The target was a DUF669 domain-containing protein from Pseudomonas. Its site spanned a face of beta sheet, the surrounding loops, a short helix and the proline-rich C-terminal tail.

Target sequence: MKNNATGRFKWKVGAQAFESTDLGFVADDQSEDFVVQARSTASDGVDVELTLYIPERDPQRKKYTYGSHDEYQASVHYTVGGRPNSWQGGYVVREAADFSSSDPGIWRVKLIFGIEVALNGGVISIKGEGDVKGAAPWGKTLRKRFPSKPKRKPLPPG

Starting minibinder, 68 residues: MEEVRAYDLFGATVYELTEEQAKRLAKNPKYVVVRQKSGRYYAAIASNGNRVSLSFARFLARLVERLR

In silico complex, binder last:
Amino acid sequence: MKNNATGRFKWKVGAQAFESTDLGFVADDQSEDFVVQARSTASDGVDVELTLYIPERDPQRKKYTYGSHDEYQASVHYTVGGRPNSWQGGYVVREAADFSSSDPGIWRVKLIFGIEVALNGGVISIKGEGDVKGAAPWGKTLRKRFPSKPKRKPLPPG
Amino acid sequence: MEEVRAYDLFGATVYELTEEQAKRLAKNPKYVVVRQKSGRYYAAIASNGNRVSLSFARFLARLVERLR
């Protein structure tokens, strides 16, 4: 089993359309902050992944716009061939969220987004939407979906 | 060379730090430093070197506590 999440994401990068049912949905049961990931493969065979983090501190807040210095802000990355590219413009709308059940397996969210990322020496626009149900329990599923092991790295300068 | 454990997650890097290391790294405004209930400190930064939000840093730190 690759993940518990079900649903569909669709987005466009320029003229190229993507669709994905290979989804990840990770939600923190203490704060209900969450990450959604959608994986696909481009026509040239390169793997791509959209990753959207949304804080849920204020359930009345639906839209997150790039450039806010708020402590509670979205973060979006578009990964191409394993190389993540952070958003540098745009927005994410949390169109719907239902975390009311005690069973994370039926939690669901719907997102709408229009973001900009730096890629190949330029800025590309990514627009899309998606729906996902079934948040993964923290632990085993996270390791399978996000297999990065700890590494020893130099302490960055202060 | 002073080395620390690090995790690459969701487009960010999270460093596991001692309190003393966290105090030094907190001087750099690109890093967001958080303390977990375990007493361990973490610092997060986006893979492109930009600052992450406090909420995202807290989310990542809780996740790393589960992954360690």

The binder's first strand paired with the target's tail, while its second helix lay across the sheet. Every structure and binding outcome here came from computation, not experiment. Each design was built on the best so far, the incumbent, and compared with it.

The first design combined R5->N, Y31->L, N48->D and N50->R. Y31 had rested on target P156, while R5 only grazed target P150 to R152, N48 target S86, and N50 target Y66. Together, these mutations improved predicted binding and were carried forward. N5, D48 and R50 hydrogen-bonded to target R152, S86 and Q88 respectively, and L31 kept the proline contact. Turning marginal contacts into polar pairs probably helped, though no mutation was tested alone.

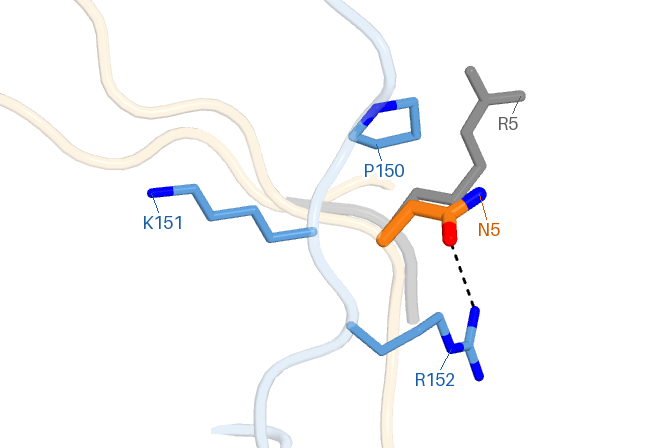
R5->N beside target P150, K151 and R152, with the old side chain gray, the new one orange and target residues blue. Throughout, dashed lines are the polar contacts of just the one model drawn; some don't hold up in repeat predictions, and the text doesn't count them.

Next came F56->Y and F59->V in the second helix. F56 had lain against target Y53 and S75, and F59 among target D28, D33, V35, Y53 and W138. In modelling, this variant bound far less favorably, with no reliable pose. Valine may have underfilled the site, or the added hydroxyl may have fitted poorly.

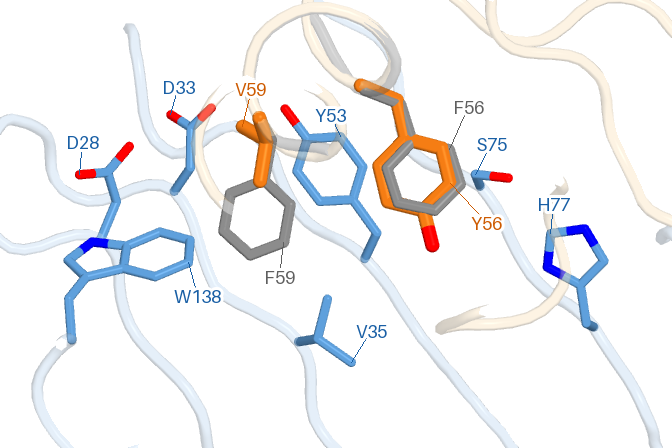
F59->V and F56->Y, laid onto the earlier pose, near target V35, Y53, S75 and W138.

The third design carried D8->N, F10->Y, K27->L and F56->R. D8 had formed a salt bridge with target K153, F10 had nestled among target V26, V35, Q37, T51 and F146, and K27 had brushed target G158. F56 again started on target Y53 and S75. Predicted binding worsened sharply. N8 lost the salt bridge, Y10 left V26 and T51, and L27 stayed peripheral. R56 hydrogen-bonded to S75, which apparently could not offset the lost charge pair and disturbed packing.

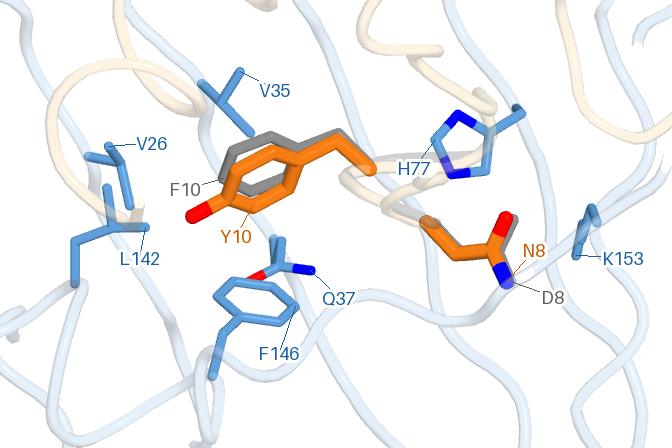
F10->Y and D8->N with target V26, V35, Q37, F146 and K153.

A6->F, F10->K, R66->F and L67->I followed. A6 had paired with target K151 through its backbone, and F10 had occupied its largely nonpolar pocket. R66 had touched target D29, W138 and R143, and L67 target R143 and F146. Much predicted affinity was lost, and no pose could be trusted. A charge in the F10 pocket was one plausible cause, and removal of R66's salt bridge to D29 another.

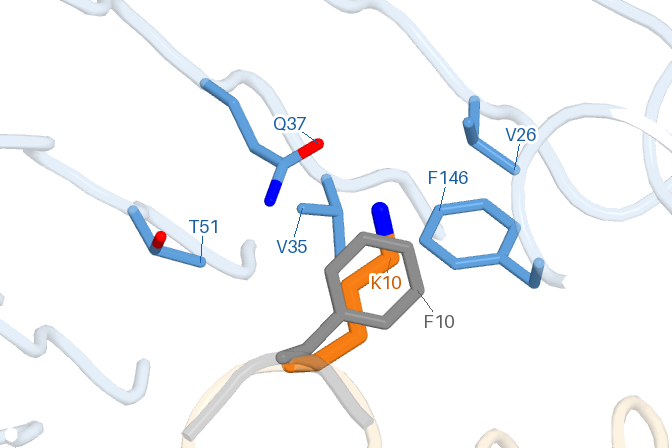
F10->K, laid onto the earlier pose, among target V26, V35, Q37, T51 and F146.

The fifth design paired F10->M, in that same pocket, with S55->F, where serine had hydrogen-bonded to target Y53, E71 and Q73. The binder was expected to bind less tightly. M10 kept the hydrophobic partners but lost target Q37 and T51. F55 leaned on target Y53, E71 and Y72, retaining only the backbone bond to Y53. The new packing seemed a poor exchange for serine's polar network.

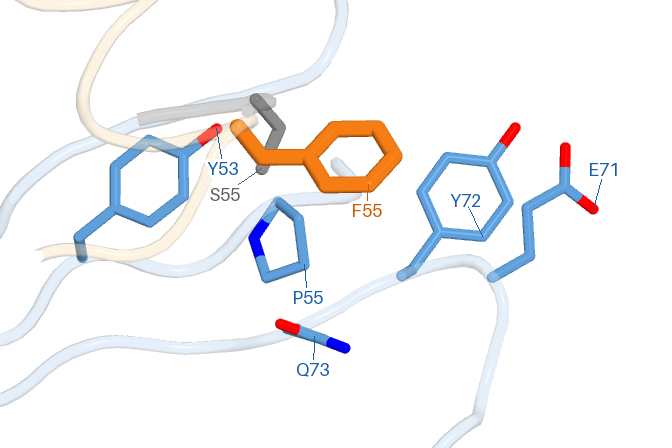
S55->F beside target Y53, E71, Y72 and Q73.

F56->N and L67->R then replaced the ring against target Y53 and S75 and the leucine against target R143 and F146. The modelled binder appeared to bind much more weakly and had no dependable pose. Both mutations removed hydrophobic surface, and R67 may also have been repelled by the target's nearby basic residues.

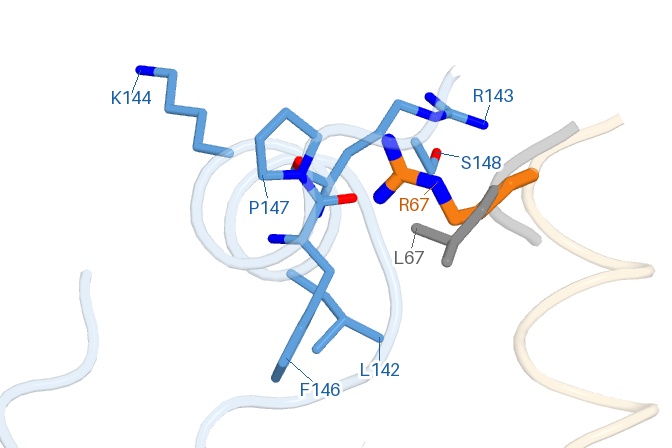
L67->R, laid onto the earlier pose, near target L142, R143, K144 and F146.

The seventh design made A6->D, L31->M, F59->Y and R66->I. The old residues had touched, respectively, target K151 and K153, P156, the patch around V35 and W138, and D29, W138 and R143. These mutations severely impaired predicted binding, leaving the pose uncertain. Crowding by the Y59 hydroxyl or loss of the R66 salt bridge could have contributed, but the causes could not be separated.

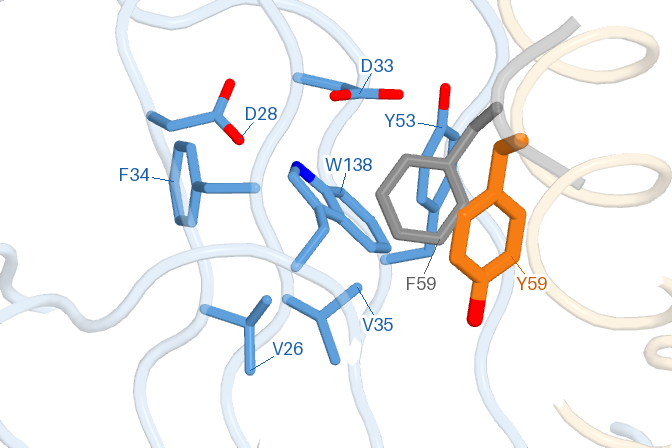
F59->Y with target D28, D33, V35, Y53 and W138.

E2->F and L54->Y changed a glutamate that had packed and backbone-bonded with target L155, and a leucine that had rested on target E71. The variant bound less favorably in the calculations. F2 kept only the backbone bond, and Y54 found no stable partner. Neither ring apparently supplied useful packing.

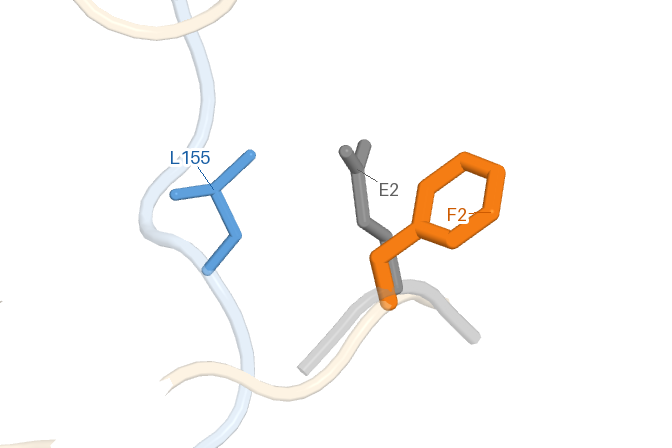
E2->F beside target L155.

E2->H revisited the position beside target L155, together with N28->D, where asparagine had hydrogen-bonded to the backbone of target P157 and touched G158. Predicted binding held about level, and the incumbent stayed. H2 preserved the backbone bond, while the binder's D28, unable to donate a side-chain hydrogen bond, merely skimmed the tail. That contact therefore seemed to matter little.

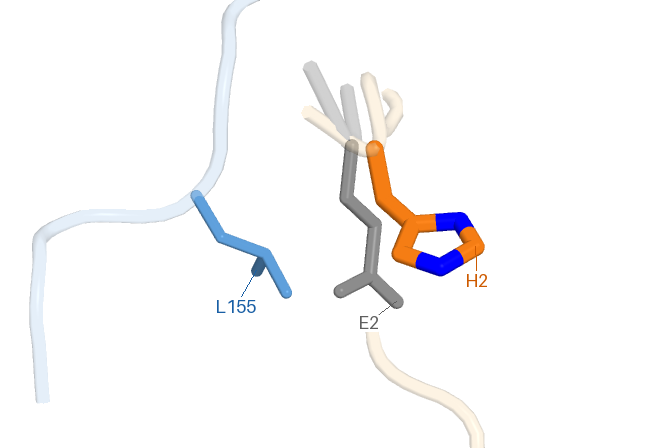
E2->H beside target L155.

The tenth design combined L25->W, on target L155 and P156, with S55->Y, at the polar network around target E71. Computed affinity fell steeply. W25 hydrogen-bonded to the backbone of P156, and contacts along the tail rearranged. Y55 packed against target Y53, P55, E71 and Y72 but, like phenylalanine, gave up the bonds to E71 and Q73. A ring again seemed ill-suited here, although W25 may have shared the cost.

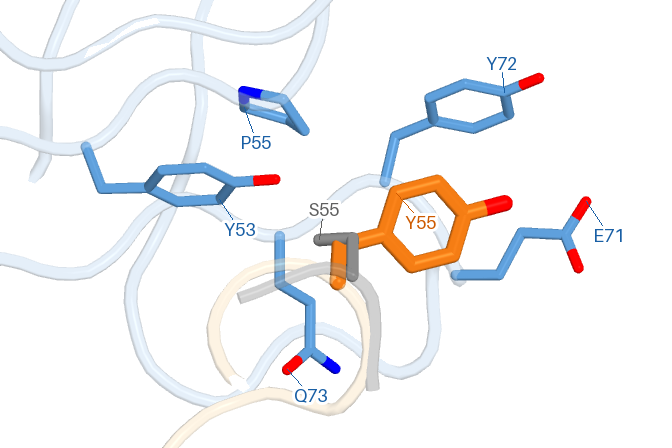
S55->Y among target Y53, P55, E71, Y72 and Q73.

Y7->W and A46->S altered a tyrosine lying on target P150 and an alanine just within reach of target H77 and S86. This binder was predicted to bind more tightly and became the incumbent. W7 stayed on the proline and hydrogen-bonded to the backbone of target S148, while S46 hydrogen-bonded to H77. Both added a polar contact without sacrificing packing, which plausibly explained the gain.

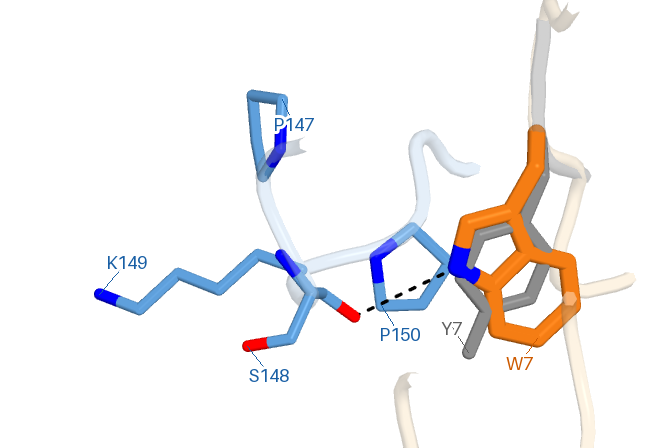
Y7->W alongside target P147, S148, K149 and P150.

The twelfth design introduced F10->Y, S53->F, F56->M and R62->I. Both phenylalanines had packed on the target's sheet, S53 had hydrogen-bonded to target Q73, and R62 had formed salt bridges with target D28 and D33. The binder appeared far weaker in the model. Y10 moved to the backbone of target L142, F53 to target E32 and E56, and M56 to target W138, while I62 had no lasting contact. Such wholesale changes of partner suggested that the binder had lost its seating.

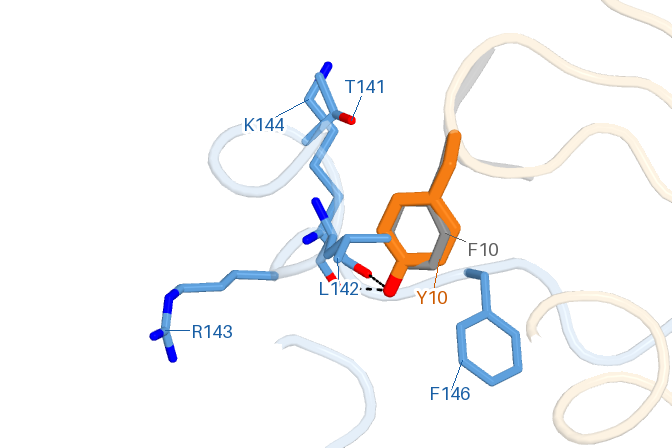
F10->Y near target L142, R143 and F146, with the old binder laid onto the new pose.

K27->H and F59->E changed a lysine at the fringe of target G158 and the ring spanning target D28, D33, V35, Y53 and W138. They greatly impaired predicted binding. H27 remained marginal, whereas E59 retained only Y53. The glutamate was the likelier cause, since it put a negative charge on hydrophobic surface flanked by aspartates.

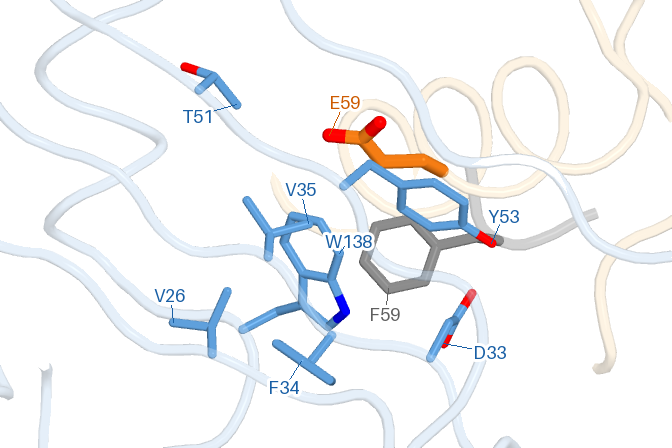
F59->E among target D33, V35, Y53 and W138.

E2->R, again at target L155, came with R58->K, where arginine had scarcely reached target E71 and Y72. The modelled variant bound about as favorably as the incumbent and was not kept. R2 maintained the backbone bond, and K58 had no consistent partner. Tolerance of a charge reversal suggested that position 2 worked mainly through its backbone.

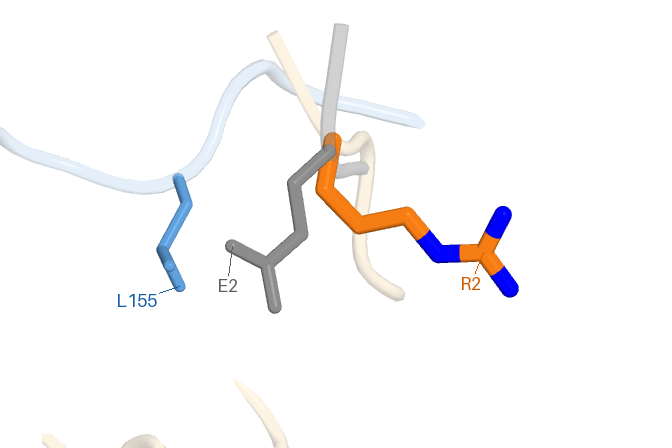
E2->R beside target L155.

The fifteenth design made S55->D, F56->H, R62->Y and L67->A. The old residues had engaged, respectively, the target's E71 loop, its Y53 and S75, its D28 and D33, and its L142, R143 and F146. Predicted binding deteriorated badly, with no credible pose. D55 may have been repelled by E71, while the other mutations removed salt bridges and hydrophobic bulk.

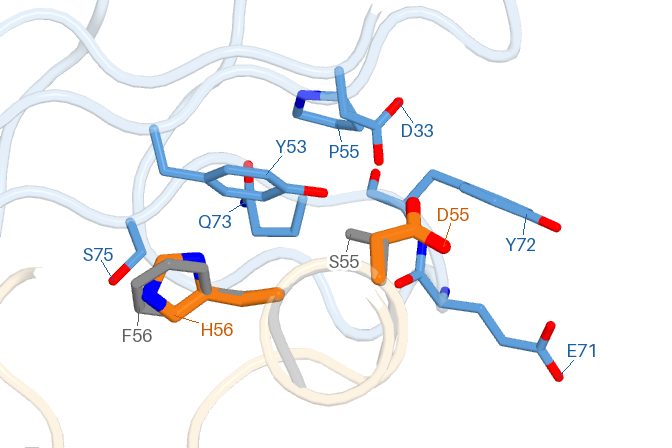
S55->D and F56->H, laid onto the earlier pose, near target Y53, E71, Y72 and S75.

S53->P and S55->R replaced two serines, the first bonded to target Q73 and the second to target Y53, E71 and Q73. Predicted affinity rose, and this design became the incumbent. The binder's P53 packed on target Q73 and S75. R55 kept the backbone bond to target Y53, formed a salt bridge with E71 and hydrogen-bonded to Y72. Unlike the rings, arginine replaced serine's lost bonds with new polar ones, which probably helped. Proline may also have stiffened the loop before the helix.

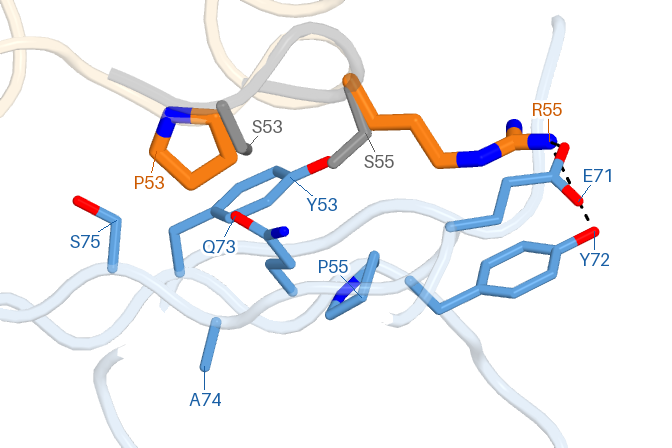
S55->R and S53->P with target Y53, E71, Y72, Q73 and S75.

A6->T and F10->N changed the alanine against target K151 and K153 and the phenylalanine in the pocket by target V35 and F146. The binder was expected to bind far less tightly. T6 preserved the strand pairing, but the pose shifted, and N10 hydrogen-bonded to target A74, S75 and W87 instead. Vacating the hydrophobic pocket seemed the likeliest explanation.

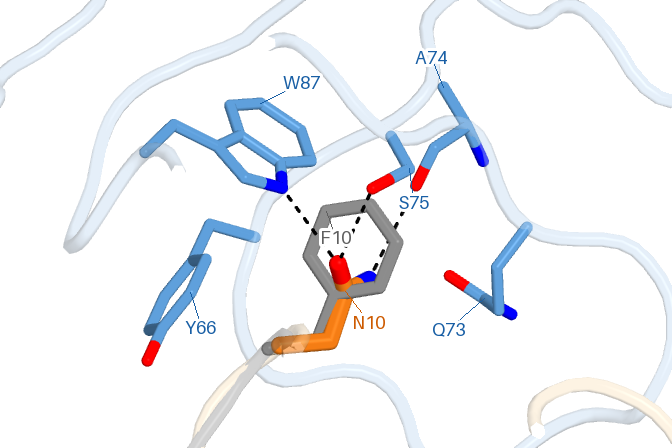
F10->N near target A74, S75 and W87, with the old binder laid onto the new pose.

The best design overall was the sixteenth, carrying R5->N, Y7->W, Y31->L, A46->S, N48->D, N50->R, S53->P and S55->R. It was predicted to bind far better than the start, with a confidently modelled interface, although W7's hydrogen bond to target S148 did not persist.

Final sequence: MEEVNAWDLFGATVYELTEEQAKRLAKNPKLVVVRQKSGRYYAAISSDGRRVPLRFARFLARLVERLR

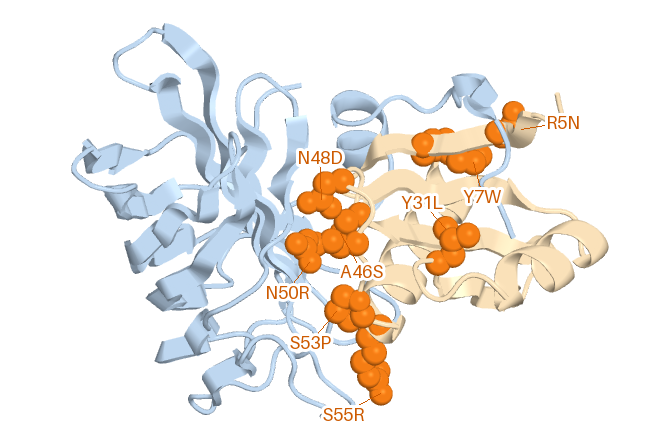
The final complex, with the target pale blue, the binder pale orange and side chains that differ from the start as orange spheres.

For this target, the predictions favored phenylalanine at binder positions 10, 56 and 59, covering the sheet around target V35 and Y53 and reaching F146 and W138. Every design that replaced one fared worse, even with tyrosine, though always alongside other mutations. The favored designs also kept the first strand paired with the target's tail, D8 against its lysines, R62 and R66 against its aspartates, and L67 on its F146.

The predicted gains came around that core: hydrogen-bonding side chains at binder positions 5, 46, 48 and 50, tryptophan at 7, and proline at 53 with arginine at 55 facing target E71. Position 2 tolerated histidine or arginine. The predictions argued against polar or smaller replacements for the three phenylalanines, rings or an acid at 55, and trading salt bridges for hydrophobic side chains.